The plant ESCRT-II subunit VPS25 presents a chemically mixed site, in which acidic side chains surround a strand with free backbone groups and a small hydrophobic patch. A binder has to cover the nonpolar surface while replacing the water that its polar neighbours give up. The binder considered here is a nanobody.

Target sequence: MQTAGEHKLPHFFHYPPYFTLQPVRETREKQIQLWKELILDYCRAHKIFVIGLEEDFPLFSNPAIERSLNHEAREAFLSALVLDGRAEWMDKSHRQCLILWHRIKDWADIILHFAKENGLEDSVMTVEEIRTGIESRGTDIHGMDRGVLMRALKLLENKGKLAIFKGTSTDDEGVKFSV

Starting nanobody: QVQLQESGGGLVQAGGSLRLSCAASGNVSRIRAKGWYRQAPGKERELVASILRSGKADYADSVKGRFTISRDNAKNTVYLQMNSLKPEDTAVYYCAALDRSRPLGGDMFKDEYNYWGQGTQVTVSS

Modelled complex:
Amino acid sequence: MQTAGEHKLPHFFHYPPYFTLQPVRETREKQIQLWKELILDYCRAHKIFVIGLEEDFPLFSNPAIERSLNHEAREAFLSALVLDGRAEWMDKSHRQCLILWHRIKDWADIILHFAKENGLEDSVMTVEEIRTGIESRGTDIHGMDRGVLMRALKLLENKGKLAIFKGTSTDDEGVKFSV
Amino acid sequence: QVQLQESGGGLVQAGGSLRLSCAASGNVSRIRAKGWYRQAPGKERELVASILRSGKADYADSVKGRFTISRDNAKNTVYLQMNSLKPEDTAVYYCAALDRSRPLGGDMFKDEYNYWGQGTQVTVSS
């Protein structure tokens, strides 16, 4: 399959005025909504968890129409995701943004489904085994950001769905599923 | 406890096929994963293939495309179909199972599996 970005980019990505923050409020609100959706879809498709504001993120430019988002536009779209609870600034200078293309509670639900599909009741796995092991292949969990995974696992532990513990033979944490 | 019994080993000419079987008995609900290991004389035991409760399987690079792991859950049996056998496949083949209380860990370790069969000899002549 060709890269999902090139085959699934929406029509507005090739519309040059939408690479500049629109001055009319109603148009800007629509522009922001389209960019939020595109950023989330792209990050999910490519398993991107962090966008650097001043780095070469593929959606920040379209060479075919000779357009790039300036700093103001980039910050506006990422800040809009932060207001939605779909992103978090990782530093006070707003240099890097953590993208929650699944919210933490949705990640928790995905992990519960994973546990049920793989028959993991009363099983022990390490956090790295969940992230990179054979059970998670073909799911959004495989290769997910460790920090995001730990936050979702802690939410599940608080709900009594699993227990997190330190292993005696590794530096990695263990997880025992109750479901 | 879980007990594992292999069968199906033997002598075969290069290019031939064999099917190994491993029947599990005892507290089989404890089993998280099953696998086949092999050990040639003077060499370390190596993982050949594994299968999870979900049916997902994994293979060593040296056997991909030639060996297939499968299972019959009603009989608590796992199989290793070995095709296009080569003299370098000659080894004692061990069935192994992982108790659900044990993680596989972040590093591959040869002794992560905690139930083992007695082994069956596979000899591939040229």

At the outset, binder Arg32 in CDR1 forms salt bridges with target Glu129 and Glu135, CDR2 covers target Ile134, and CDR3 runs along the strand containing target Val124. Every structure and every statement about binding comes from computation rather than measurement.

## Mutant 1: K56M

The K56M mutant is predicted to lose affinity for the target. In CDR2, Lys56 rests against target Ile134 and Glu135 and hydrogen-bonds to the backbone of Glu135 and Arg137. Methionine cannot donate those bonds, which may explain the loss, although the mutant has no reliable pose. The starting design is retained.

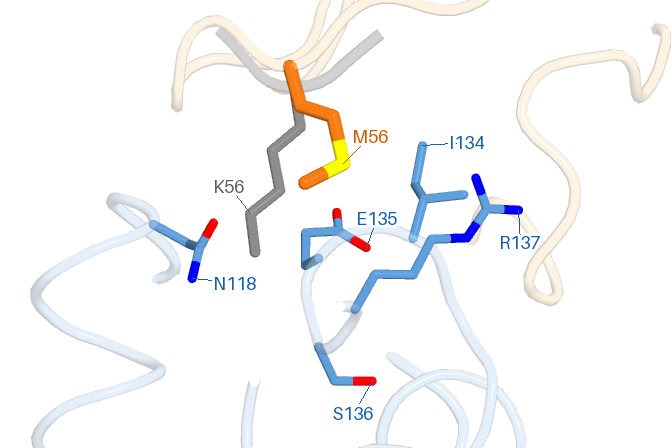
K56M, with the old side chain gray, the new one orange, and target Asn118, Ile134, Glu135 and Arg137 blue. Throughout, dashed lines are the polar contacts of just the one model drawn; the text counts only contacts that most of the models share.

## Mutant 2: G106T, E112P

With G106T and E112P, the binder is expected to grip the target better. Gly106 has no persistent contact, whereas Thr106 lies against target Glu128, Glu129 and Thr132, and binder Arg100 gains a hydrogen bond to target Ser123. Position 112 makes no steady contact either way, but proline may stiffen CDR3 while removing a negative charge. The two contributions cannot be separated, and both edits are carried forward.

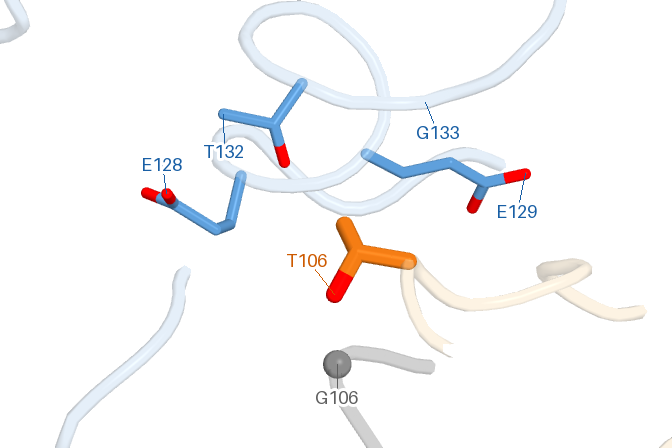
G106T beside target Glu128, Glu129 and Thr132, with the old binder laid onto the new pose.

## Mutant 3: R100V

The R100V mutant is predicted to bind about as well as the best design so far. Valine gives up the hydrogen bonds to target Glu121 and Ser123 but still touches Asp122 and pairs with the backbone of Val124. Binder Arg53 now engages target Gly119 and Asp122, perhaps in compensation. The edit is not adopted here.

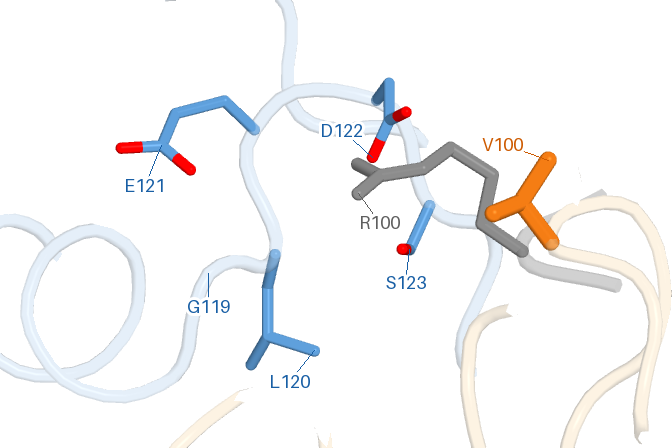
R100V beside target Gly119, Glu121, Asp122 and Ser123.

## Mutant 4: P103R, L104V

Together, P103R and L104V are predicted to cost much of the affinity. In CDR3, Pro103 sits on target Met125 and Thr126, and the backbone of Leu104 hydrogen-bonds to target Glu129. No dependable pose emerges for the mutant. A flexible arginine or a β-branched valine could each distort this stretch, and both are discarded.

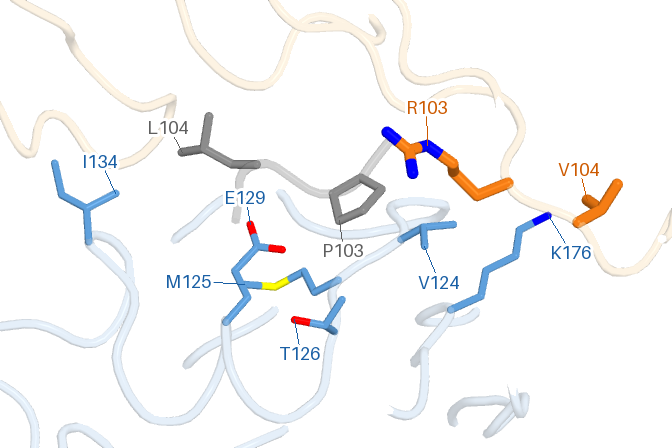
P103R and L104V laid onto the earlier pose, near target Met125, Thr126 and Glu129.

## Mutant 5: S50D, L104M

With S50D and L104M, the modelled grip is weaker. Asp50 in CDR2 forms a salt bridge with target Arg137, where serine has no steady contact, but Met104 loses the bond to target Glu129. The pose shifts, bringing binder Tyr113 onto target Ile134 and breaking hydrogen bonds from binder Arg32, Lys56 and Arg100 to the target backbone. The gains apparently fall short of the losses, and neither edit is kept.

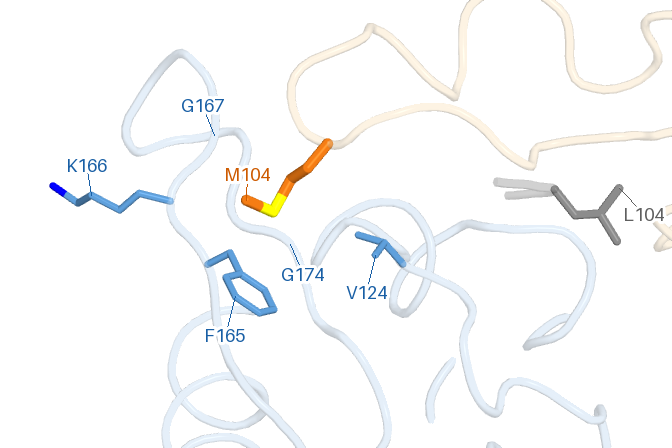
L104M near target Val124, Phe165 and Lys166, with the old binder laid onto the new pose.

## Mutant 6: P103L

The P103L mutant is predicted to bind far worse. Leucine is nonpolar and might in principle replace proline against target Met125 and Thr126, yet the complex cannot be placed with confidence. This single edit suggests that the compact ring, or its restraint on the backbone, matters more than hydrophobicity. Pro103 stays.

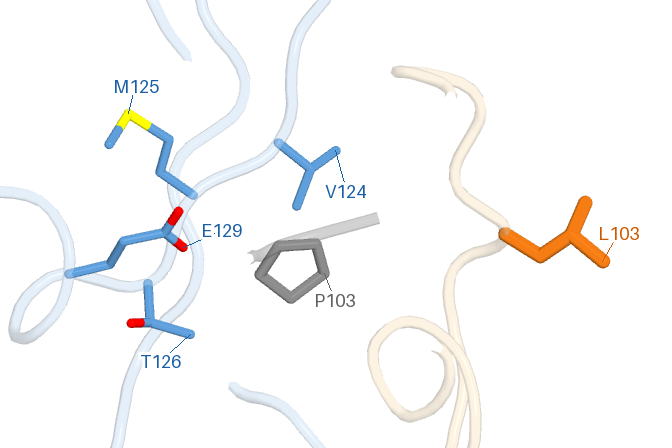
P103L laid onto the earlier pose, near target Val124, Met125 and Thr126.

## Mutant 7: S54D, L104Y

The mutant carrying S54D and L104Y is expected to lose affinity sharply. Ser54 in CDR2 hydrogen-bonds to target Asn118, and aspartate would put a negative charge there, close to an acidic surface. Tyrosine adds bulk where CDR3 bonds to target Glu129. Without a trustworthy pose either cause remains possible, and both edits are dropped.

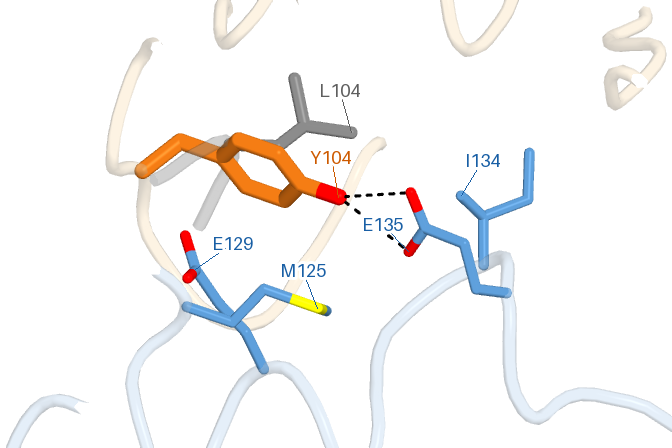
L104Y near target Met125, Glu129, Ile134 and Glu135.

## Mutant 8: S50N, L104M

With S50N and L104M, the binder is computed to grip the target far worse. Its pose is too uncertain to show what becomes of the bond from position 104 to target Glu129. Ser50 has no steady contact, which makes L104M, shared with mutant 5, a suspect, but both mutants also replace that serine. Neither edit is retained.

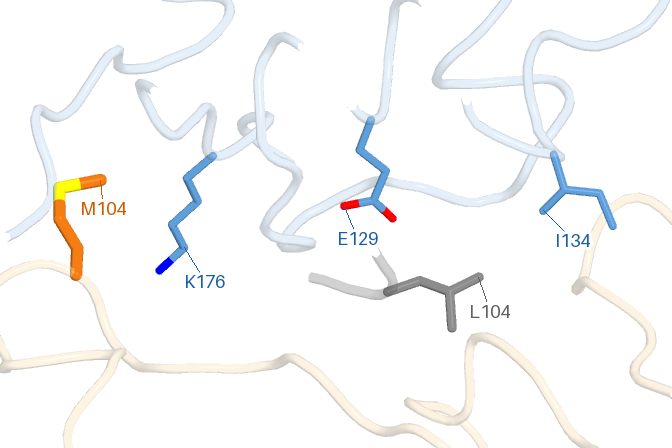
L104M laid onto the earlier pose, near target Glu129, Ile134 and Lys176.

## Mutant 9: S54N, K56M, R100V

The mutant combining S54N, K56M and R100V is predicted to bind better. Asn54 preserves the hydrogen bond to target Asn118, and Met56 exchanges bonds to the target backbone for nonpolar contact with Ile134. Val100 keeps the pairing with target Val124, while binder Arg53 gains a hydrogen bond to the backbone of target Gly119.

On their own in earlier designs, K56M is unfavorable and R100V neutral, so the gain may reflect Asn54 or an interplay among the edits and their new background. All three enter the best design so far.

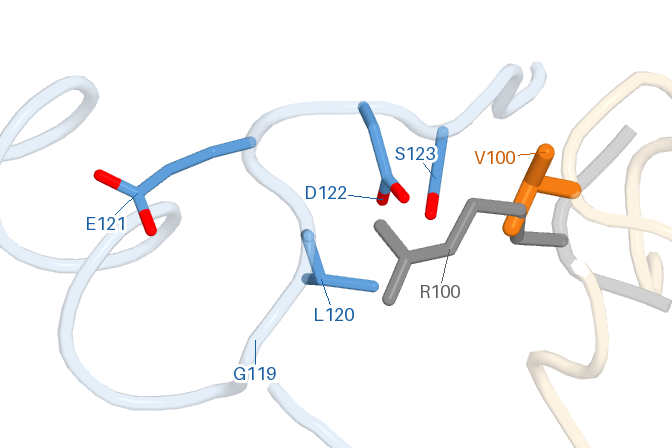
R100V near target Gly119, Leu120, Asp122 and Ser123.

## Mutant 10: D111A

The D111A mutant is predicted to gain affinity. Neither residue at this CDR3 position touches the target consistently, so contacts do not explain the result. Removing a carboxylate may ease repulsion from the acidic site or alter the shape of the loop. Ala111 is carried forward.

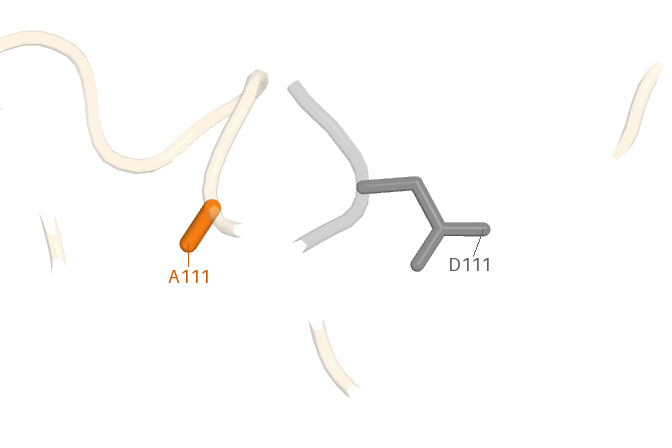
D111A, with the old binder laid onto the new pose and no target residue close enough to draw.

## Mutant 11: K34M

With K34M, the predicted grip is far weaker. Neither lysine nor methionine at this CDR1 position makes a lasting target contact, which leaves the cause open. Lysine may support the neighbouring loops or supply useful positive charge from a distance, and it is retained.

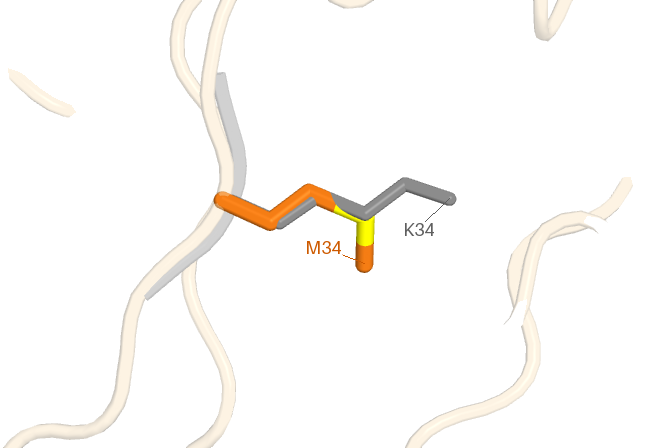
K34M, with no target residue close enough to draw.

## Mutant 12: M56L, A111L

The mutant with M56L and A111L is expected to bind worse. Leu56 only grazes target Ile134 and Arg137, and Leu111 merely brushes Ile134. Some contacts appear elsewhere, but binder Arg32 loses its bond to target Val124, and binder Arg53 its bonds to target Gly119 and Asp122. Branched leucine may fit Ile134 less well than methionine does, though bulk at position 111 could also be responsible. Both edits are set aside.

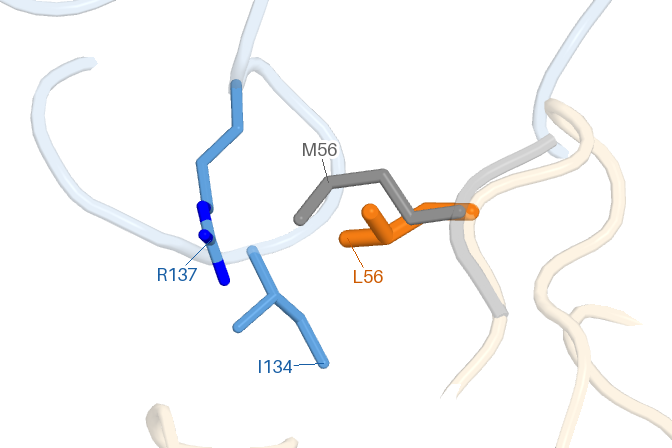
M56L near target Ile134 and Arg137, with the old binder laid onto the new pose.

## Mutant 13: D58G

The D58G mutant is predicted to lose a great deal of affinity. Binder Asp58 pairs with target Arg137 in the starting design but has no steady contact in the best design so far, and glycine has none either. CDR3 gains contacts with target Gly133 and Ile134 and loses packing on Asp122 and Val124, while the salt bridge from binder Arg53 to Asp122 breaks. Glycine may loosen CDR2 and so disturb the interface indirectly. Asp58 stays.

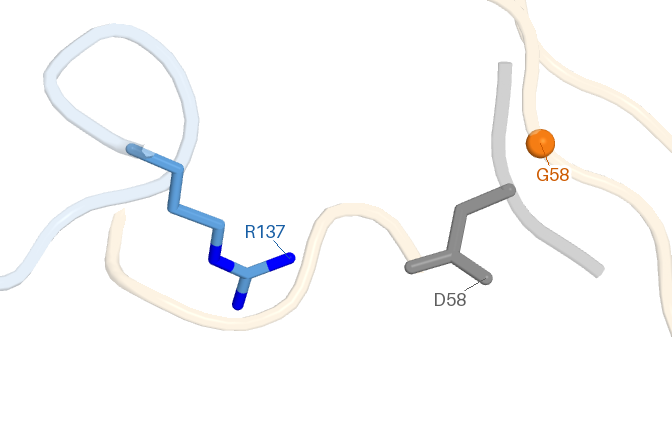
D58G near target Arg137.

## Mutant 14: L52V, S101G

With L52V and S101G, the modelled grip is about the same. Val52 covers target Ile134 and Glu135 as leucine does, and position 101 remains in only marginal contact with target Val124. Binder Arg30 takes over from Arg53 in the salt bridge to target Asp122, which may help offset the contacts lost. The edits are not carried forward.

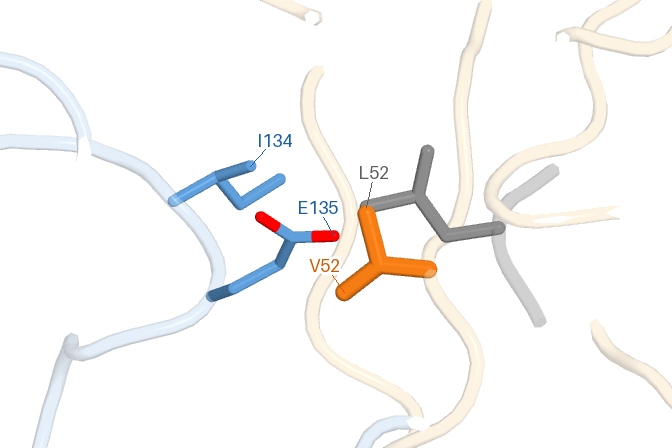
L52V against target Ile134 and Glu135.

## Mutant 15: V100R

The V100R reversion is predicted to bind far worse. Arg100 forms a salt bridge with target Asp122 and hydrogen bonds with Glu121 and Ser123, but the backbone pairing with Val124 disappears, as do the bonds from binder Arg53 to target Gly119 and Asp122. In mutant 3 the Val124 pairing survives with either residue, so the cost of arginine appears to depend on the surrounding design. Val100 is kept.

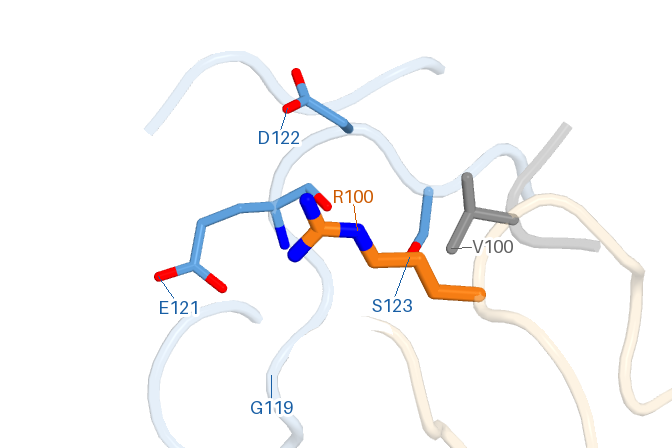
V100R beside target Gly119, Glu121, Asp122 and Ser123.

## Mutant 16: N54S, L104H

The mutant carrying N54S and L104H is expected to lose affinity. Ser54 still touches target Asn118 but lacks the hydrogen bond, while His104 keeps the backbone bond to target Glu129. Binder Asp58 and Thr106 gain contacts with target Arg137 and Thr132, and binder Arg32 leaves target Leu120. The missing Asn118 bond is a plausible cause, although histidine may contribute. Neither edit is kept.

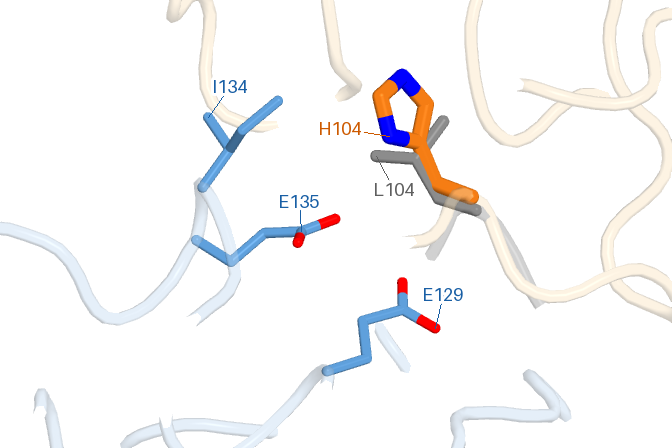
L104H near target Glu129, Ile134 and Glu135.

## What the predictions favor

The best design overall is mutant 10, which carries S54N, K56M, R100V, G106T, D111A and E112P. It is predicted to bind far better than the starting nanobody, with moderate confidence in its modelled interface.

Final nanobody: QVQLQESGGGLVQAGGSLRLSCAASGNVSRIRAKGWYRQAPGKERELVASILRNGMADYADSVKGRFTISRDNAKNTVYLQMNSLKPEDTAVYYCAALDVSRPLGTDMFKAPYNYWGQGTQVTVSS

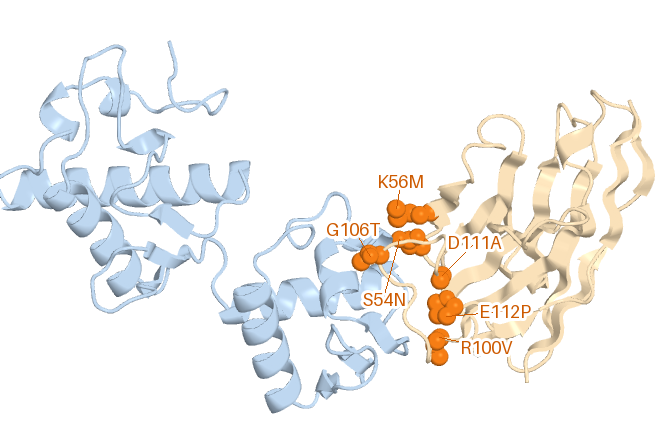
The final complex, with the target pale blue, the binder pale orange, and side chains that differ from the start as orange spheres.

The predictions favor a binder that meets the target's carboxylates with well-placed arginines, Arg32 at Glu129 and Glu135 and Arg53 at Asp122. In CDR2 they favor a neutral hydrogen-bonding side chain at position 54 for target Asn118, and nonpolar cover for target Ile134 from leucine or valine at 52 and, in the company of Asn54 and Val100, methionine at 56. In CDR3 they favor residues that preserve backbone bonds to target Val124 and Glu129: a compact valine at 100, proline at 103 and leucine at 104, with threonine at 106 reaching target Glu128.

The predictions disfavor replacing Pro103, restoring arginine at 100 in the final background, and keeping an acid at 111. Every mutant that alters Leu104 also fares worse, although none alters it alone. Binder Lys34 and Asp58 are best preserved as well, since replacing either greatly lowers predicted affinity even though neither steadily touches the target in the final model.